# Designing a minibinder against a Paraburkholderia ester cyclase

A tryptophan stands out in the binding site of this putative ester cyclase from Paraburkholderia. It sits on a helix, among leucines, a phenylalanine and a methionine, with proline-bearing loops nearby. The binder is a helical miniprotein of 67 residues. All structures here, and every verdict on whether binding strengthens, weakens or holds, are computed rather than measured.

Target sequence: MTSGTDEVAAREAVEGFYRAFEQKSVELLAKVVTPDWQYIPEPRGATHGPGQMVQVFHDIATALPDMKVEILDLLVHGDRIGVRAEISGTQTGKLLGIDASSKHVKFAIHSFHQMRGNLIEKTWHLEDWLSLFRQLGQLPKMLERP

Starting binder: GEKSLFVTDEELKELVELYEESDKSPSEIPENFLKKKGFDENNPFNFYAYKQLIKQIIYIYKFFFRR

In silico complex, binder last:
């Protein structure tokens, strides 16, 4: 197997991964991840695999039905892929316990993906929750500055 | 109903003091705080996001608002 063929397939799998998040579709996610896929940190009580995202995707669909994920940077090194991306959407439903605000939100997500063949076996994810909570007016007052 | 997380200025100062006393792991302090406020792991998306948020605001307060 060649690095070039693996790189193209890996990029396609990662693109499909974020499309599955936009569509809130475990079925689409299952096409690009392994059956034992780990989302790290893991949702509590979930088994490994794409099925662990059922409730997460339902919650996202409620909060940000128009969510978009824009990949800003995608770096491939062997079987590891680093992604810098941006989530945007309009909060028309409850998000993280915060009642619908109709505010447009935009925040960064960073991830690393570990490939197994042409499928994602692990995703380490980090979201800029600070930025999101600031946009929704939910930070402690001492962290807000003129 | 599901409630939102809000951390007061006083709670943030207390969290930073607990973090600096260091008899617990970095992840244990946010988890204990959330449980005391009545959150639990039954909503795994919210609980995960809240843990990350608390870590971020502890860091910002500690390194930018204290000596």
């Amino acid at each position: 197997m060649t690095s070039g063929t693996d790189e193209v397939a890996a990029r396609e799998a990662v693109e499909g991964f974020y499309r599955a998040f936009e569509q809130k579709s475990v079925e689409l996610l299952a096409k690009v991840v392994t059956p034992d896929w780990q989302y790290i940190p893991e949702p509590r009580g979930a088994t490994h695999g794409p099925g662990q995202m059922v409730q997460v995707f339902h919650d996202i669909a409620t909060a940000l039905p128009d969510m978009k994920v824009e990949i800003l940077d995608l770096l491939v090194h062997g079987d590891r892929i680093g992604v810098r991306a941006e989530i945007s959407g309009t909060q028309t439903g409850k998000l993280l316990g915060i009642d619908a605000s109709s505010k447009h939100v935009k925040f960064a997500i960073h991830s690393f993906h570990q490939m197994r063949g042409n499928l994602i076996e692990k995703t380490w994810h980090l979201e800029d929750w600070l930025s999101l909570f600031r946009q929704l007016g939910q930070l402690p007052k001492m962290l807000e500055r003129p | 109903g599901e409630k939102s997380l809000f951390v007061t200025d006083e709670e943030l100062k207390e969290l930073v003091e607990l973090y600096e006393e260091s008899d617990k792991s970095p992840s244990e302090i946010p988890e204990n705080f959330l449980k005391k406020k009545g959150f639990d792991e039954n909503n795994p998306f919210n609980f995960y996001a809240y843990k990350q948020l608390i870590k971020q605001i502890i860091y910002i307060y500690k390194f930018f608002f204290r000596r």

At the start, the binder's third helix lies against the target's Leu96, Trp129, Leu130 and Phe133, while its first helix meets the target from Pro140 to Leu143. Each trial mutates the best design so far, called the parent, and is compared with it.

1. What happens with leucine in place of Glu2, tyrosine in place of Lys3, asparagine in place of Ser4 and arginine in place of Lys13? The first three, in the binder's opening loop, touch or graze target Gly97, and Ser4 also meets target Ile98. Lys13, in the first helix, rests on target Met142. Prediction: The variant ranks lower, and the parent stays. No reliable pose emerges, so contacts cannot explain the loss.

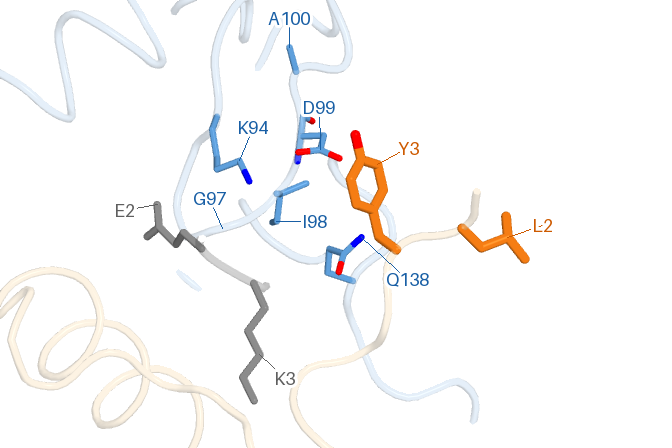
Tyrosine in place of Lys3 and leucine in place of Glu2, laid onto the parent's pose near target Gly97 and Ile98, with old side chains gray, new ones orange and target residues blue. Here and below, any dashes link polar atoms that lie close in one sampled model; some don't hold up in repeat predictions, and the text doesn't count them.

2. How does the binder fare with aspartate in place of Glu11 and phenylalanine in place of Leu53? Glu11 has no lasting target contact, while Leu53, in the third helix, touches target Trp129, Leu130 and Phe133. Prediction: Predicted affinity rises, and this becomes the parent. Phe53 trades target Trp129 for Leu139, and binder Ala49 gains target Phe133. The larger ring probably fills this hydrophobic patch better, although the two mutations are not tested separately.

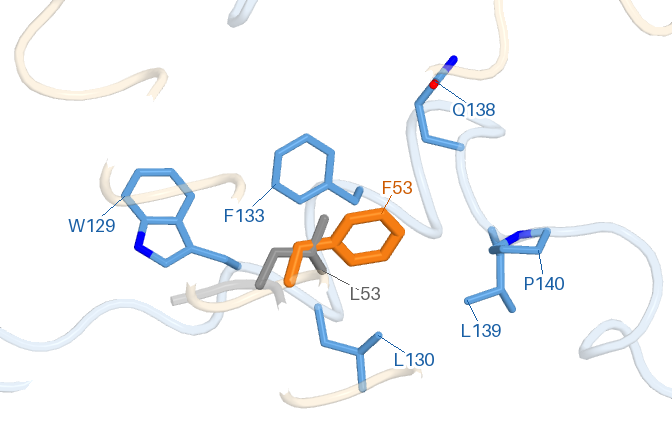
Phenylalanine in place of Leu53, among target Trp129, Leu130, Phe133 and Leu139.

3. What about glutamate in place of Asp9, methionine in place of Glu41, arginine in place of Gln56 and leucine in place of Phe65? Asp9 hydrogen-bonds to the target backbone at Lys141 and Met142, as Gln56 does at Leu130. Phe65 touches target Leu143, and Glu41 has no steady partner. Prediction: This scores below the parent and is dropped. Its pose is uncertain, but longer side chains at positions 9 and 56 may disturb the backbone hydrogen bonds, which need precise reach.

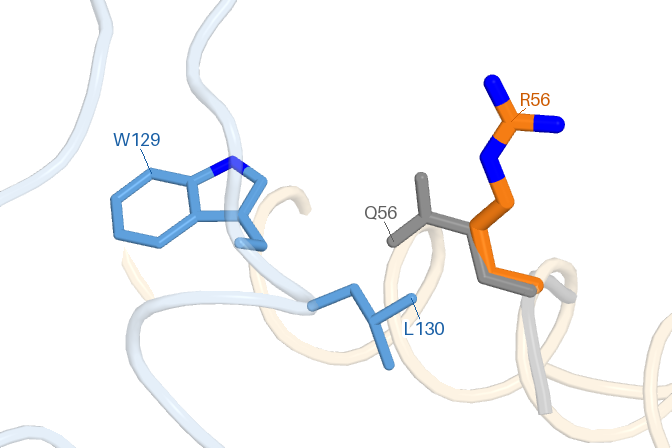
Arginine in place of Gln56, laid onto the parent's pose beside target Trp129 and Leu130.

4. What follows from tyrosine in place of Leu12, phenylalanine in place of Lys13, methionine in place of Glu41 and isoleucine in place of Tyr48? Leu12 lies against target Pro140, Met142 and Leu143, and Lys13 against target Met142. Glu41 is unengaged, and Tyr48 touches target Pro41, His125 and Trp129. Prediction: The set is computed to be unfavorable and is discarded. The binder cannot be placed reliably. Tyrosine might crowd position 12, or isoleucine might lack the ring's reach at 48.

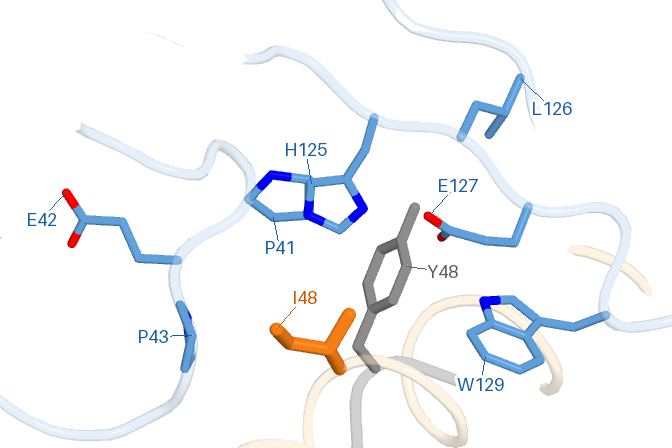
Isoleucine in place of Tyr48, near target Pro41, His125 and Trp129.

5. What is the effect of isoleucine in place of Phe6, leucine in place of Phe53 and glutamate in place of Ile57? The Phe6 backbone hydrogen-bonds to target Gln138. Phe53 touches target Leu130, Phe133 and Leu139, and Ile57 meets target Pro140 and Leu143. Prediction: Predicted affinity falls sharply, so the parent remains. There is no dependable pose, but a charge against nonpolar residues at 57 is a plausible cost, as is losing the ring at 53.

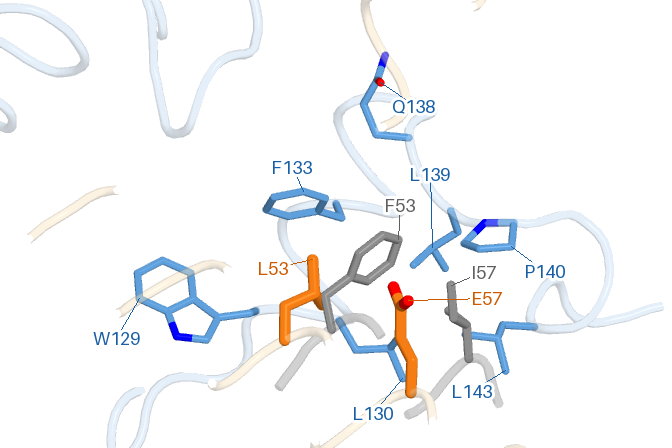
Leucine in place of Phe53 and glutamate in place of Ile57, with target Leu130, Phe133, Pro140 and Leu143.

6. How do phenylalanine in place of Leu5 and glutamate in place of Lys13 compare with the parent? Leu5, in the opening loop, contacts target Gln138 and Lys141, and Lys13 contacts target Met142. Prediction: The pair ranks lower and is set aside. Phe5 only grazes target Gln138, and Glu13 only grazes target Met142. Binder Phe6 now leans on target Gln138 without its hydrogen bond, and binder Ala49 loses target Phe133. A less secure opening loop may contribute to the drop.

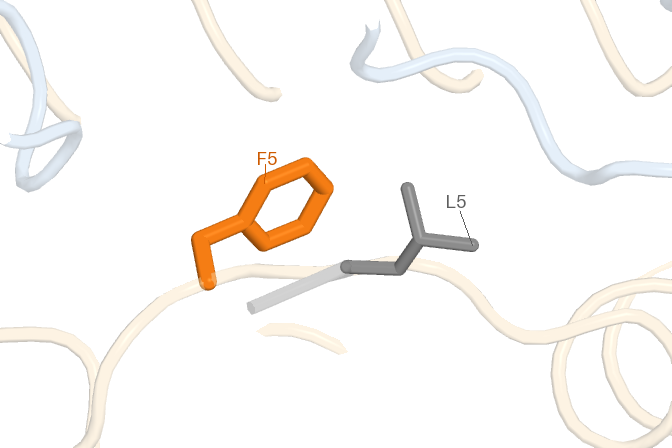
Phenylalanine in place of Leu5, with the parent laid onto the new pose and no target residue close enough to draw.

7. What comes of phenylalanine in place of Lys13 and threonine in place of Asn46? Lys13 touches target Met142, and Asn46, early in the third helix, touches target Leu96. Prediction: Predicted affinity is essentially unchanged, and the parent is kept. Thr46 still meets target Leu96, while Phe13 has no lasting contact and binder Phe6 loses its hydrogen bond. Neither that bond nor the Lys13 contact appears essential, so their loss alone is unlikely to explain the previous trial.

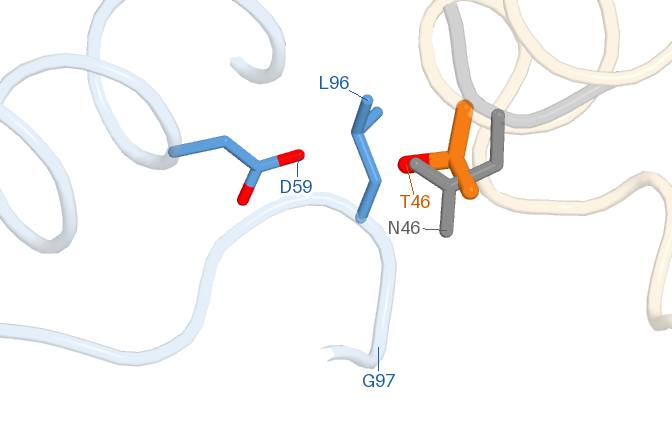
Threonine in place of Asn46, near target Asp59, Leu96 and Gly97.

8. What if the third helix carries glutamine in place of Phe47, arginine in place of both Tyr50 and Phe53, and isoleucine in place of Phe65? Phe47 has no steady partner. Tyr50 hydrogen-bonds to the backbone of target Leu96 and, like Phe53, touches target Phe133. Phe65 meets target Leu143. Prediction: The variant scores far below the parent and is dropped. No trustworthy pose is found. Arginines probably suit this hydrophobic surface poorly, since burying a charge means stripping away its water.

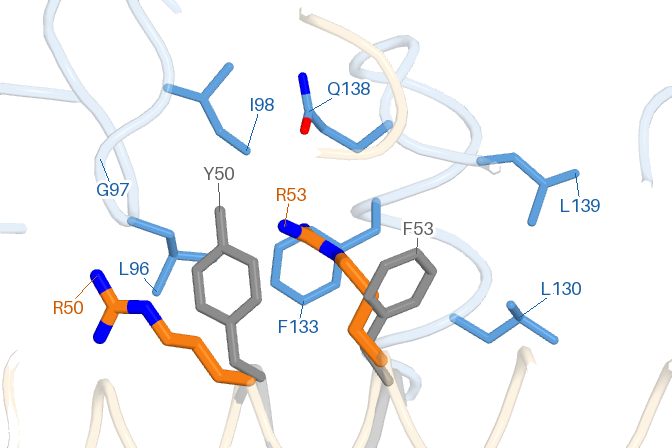
Arginine in place of Tyr50 and Phe53, laid onto the parent's pose near target Leu96, Leu130 and Phe133.

9. What happens with serine in place of Gly1, aspartate in place of Glu2, valine in place of Ile29 and tyrosine in place of Phe65? In this parent, only Phe65 among these has a lasting contact, with target Leu143. Prediction: The combination is computed to be favorable, and all four mutations carry forward. Asp2 now touches target Lys141, and Tyr65 keeps target Leu143. An acid near a lysine could help, as could a more polar ring at the interface's edge, but neither is isolated.

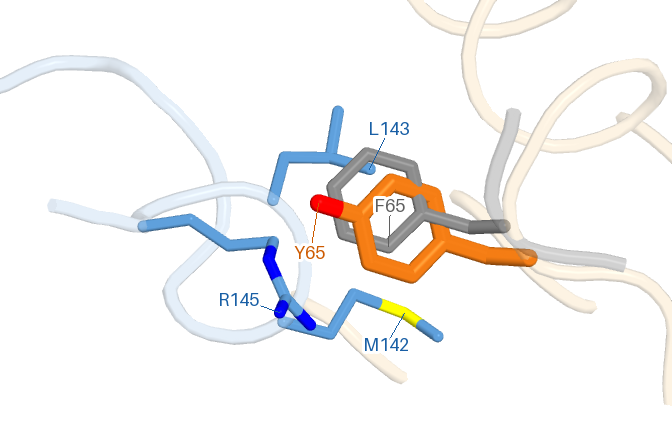
Tyrosine in place of Phe65, beside target Met142, Leu143 and Arg145.

10. How about glutamate in place of Asp2, aspartate in place of both Pro44 and Asn46, and isoleucine in place of Phe53? The first three touch target Lys141, Pro43 and Leu96, respectively. Phe53 contacts target Leu130, Phe133, Gln138 and Leu139. Prediction: Predicted affinity falls, and the parent stands. The binder shifts, with Ile53 touching target Trp129 and Phe133, Asp44 disengaging, and binder Phe45 losing target Leu96 and Trp129. The smaller side chain at 53 or the new acids may unseat the helix.

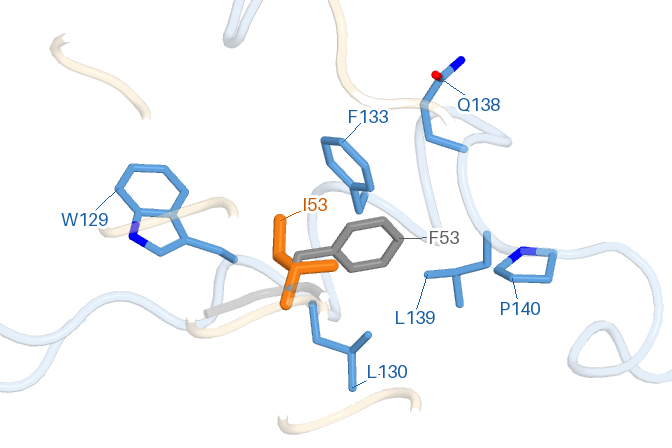
Isoleucine in place of Phe53, among target Trp129, Leu130, Phe133 and Leu139.

11. What do glutamate in place of Gln52 and leucine in place of Phe53 do? Gln52 rests on target Trp129, while Phe53 spans target Leu130, Phe133, Gln138 and Leu139. Prediction: This pair ranks lower and is not kept. Glu52 still meets target Trp129, and Leu53 gains that contact but gives up target Gln138 and Leu139. This mirrors trial 2 and suggests that the ring's reach matters, though the new charge may also cost something.

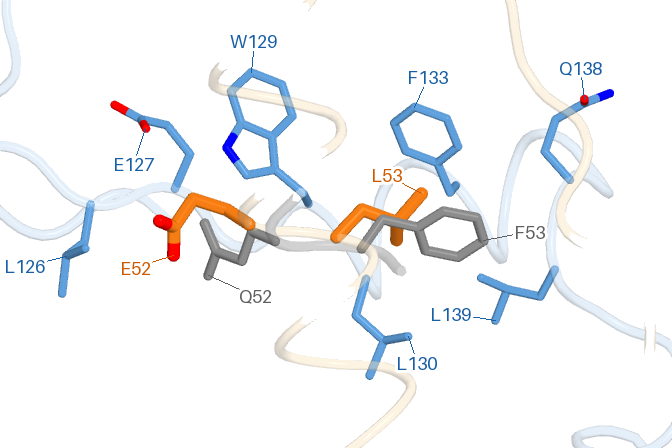
Leucine in place of Phe53 and glutamate in place of Gln52, with target Trp129, Phe133 and Leu139.

12. What results from lysine in place of both Pro44 and Asn46? At the start of the third helix, these touch target Pro43 and Leu96, respectively. Prediction: The variant scores above the parent and replaces it. Lys44 makes a backbone-to-backbone hydrogen bond with target Pro43, and Lys46 keeps target Leu96. Binder Phe45 gains target Pro43 and His125, while binder Ala49 loses target Phe133. Proline lacks a backbone NH, so supplying one may help, although either lysine could be responsible.

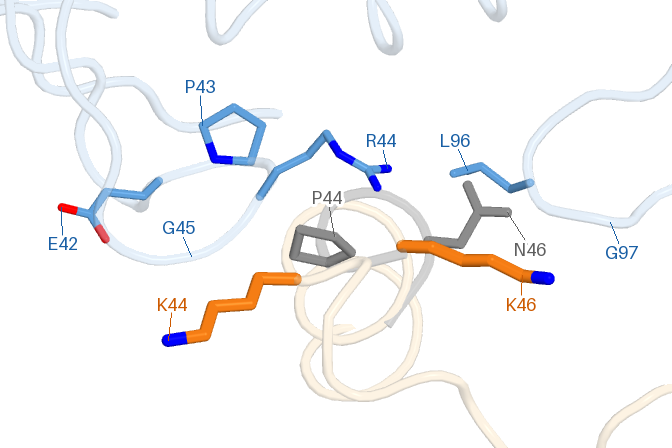
Lysine in place of Pro44 and Asn46, near target Glu42, Pro43 and Leu96.

13. How does the design respond to aspartate in place of Lys44, isoleucine in place of Ala49, leucine in place of Phe53 and phenylalanine in place of Tyr65? Lys44 bonds to target Pro43, and Ala49 sits against target Leu96 and Trp129. Phe53 covers the patch around target Phe133, and Tyr65 touches target Leu143. Prediction: It ranks far lower, leaving the parent in place. Asp44 loses the hydrogen bond, and Leu53 again misses target Gln138 and Leu139. Binder Phe45 and Gln52 both leave target Trp129, perhaps pushed off by the bulkier Ile49.

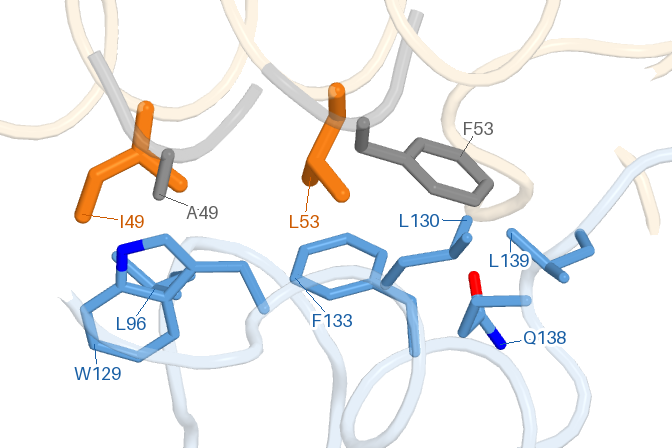
Leucine in place of Phe53 and isoleucine in place of Ala49, with target Leu96, Trp129 and Phe133.

14. What about alanine in place of Ser4 and proline in place of Glu41? Both lie in binder loops, where Ser4 grazes target Gln138 and Glu41 has no steady partner. Prediction: The pair is computed to be unfavorable and is discarded. Ala4 gains a backbone hydrogen bond with target Gly97, and binder Lys44 a salt bridge with target Glu42. However, binder Leu5 and Phe6 lose their hold on target Gln138, and binder Tyr50 its packing against target Leu96. These losses may outweigh the gains, or proline may strain its loop.

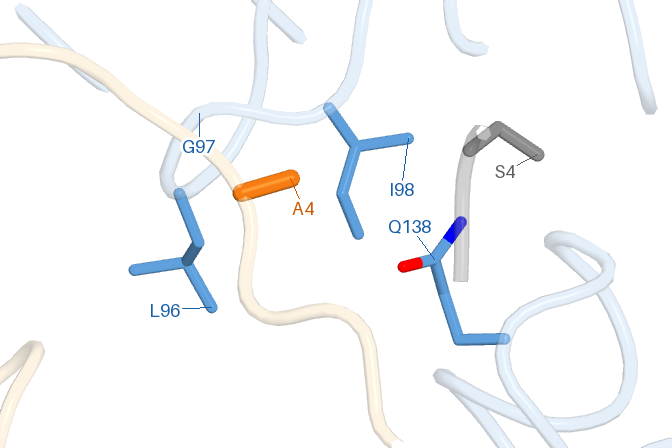
Alanine in place of Ser4, with the parent laid onto the new pose, near target Gly97, Ile98 and Gln138.

15. What follows from glutamate in place of Leu5, glutamine in place of Asn43 and aspartate in place of Ala49? Leu5 touches target Gln138, Asn43 brushes target Pro43, and Ala49 lies against target Leu96 and Trp129. Prediction: Predicted affinity falls steeply, and the parent is retained. The pose is unresolved, but a carboxylate pressed against the target's leucine and tryptophan is a likely culprit.

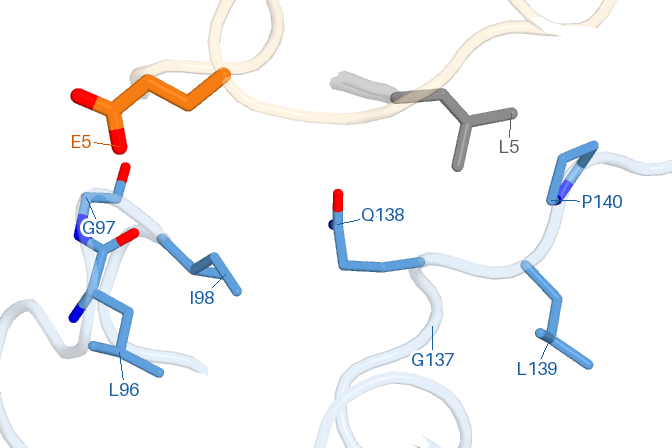
Glutamate in place of Leu5, laid onto the parent's pose near target Gly137, Gln138 and Leu139.

16. What is the effect of aspartate in place of Asn43, leucine in place of Phe45 and leucine in place of Lys62? Asn43 brushes target Pro43, and Lys62 has no lasting contact. Phe45 touches target Pro43, Leu96, His125 and Trp129, and shares a backbone hydrogen bond with that proline. Prediction: The variant ranks higher and becomes the parent. Leu45 settles against target Pro43 and Val56, Asp43 grazes target Pro43 and Arg44, and Leu62 stays unengaged. Binder Lys44 gains a salt bridge with target Glu42, while binder Tyr65 leaves target Leu143. Better charge pairing may help, but trial 14 had the same bridge, so the contacts do not fully explain the gain.

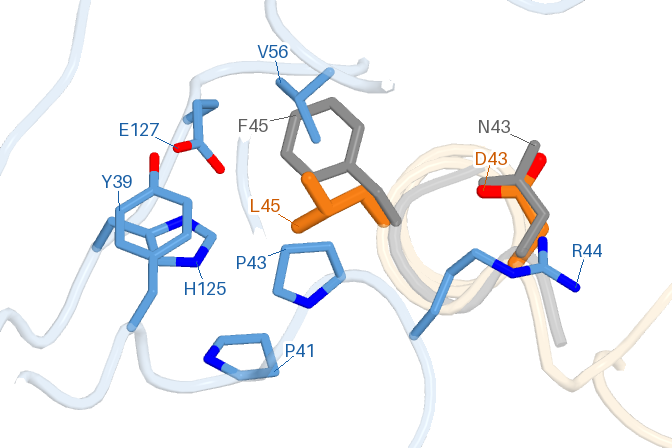
Leucine in place of Phe45 and aspartate in place of Asn43, near target Pro43, Arg44, Val56 and His125.

The best design overall comes from trial 16 and combines the mutations of trials 2, 9, 12 and 16. It ranks far higher than the start, and its interface is modelled with confidence.

Final binder: SDKSLFVTDEDLKELVELYEESDKSPSEVPENFLKKKGFDENDKLKFYAYKQFIKQIIYIYLFFYRR

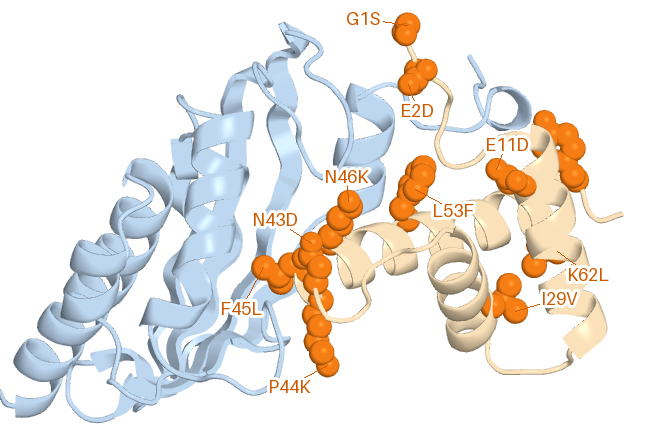
The whole final complex, with the target pale blue, the binder pale orange and side chains that differ from the start as orange spheres.

What does this target want from a binder? The predictions favor a helix with an uncharged, largely hydrophobic central face. Phenylalanine at binder position 53, reaching from target Leu130 and Phe133 to Leu139, has the most support: every variant that removes it ranks lower, though always alongside other mutations. Around it, the favored binder keeps a small Ala49 against target Trp129, Tyr48 on target Pro41, Tyr50 bonded to the backbone of target Leu96, and a nonpolar Ile57 on target Pro140 and Leu143.

At one edge, binder Asp9 and Tyr65 hydrogen-bond to the target backbone around Met142, with binder Leu12 supplying nonpolar packing. At the other, the predictions favor binder lysines at 44 and 46, near target Glu42 and Leu96, together with Asp43 and Leu45. They argue against charges at binder positions 49, 50, 53 and 57 and, more tentatively, against extra bulk at 49 or aspartate at 44.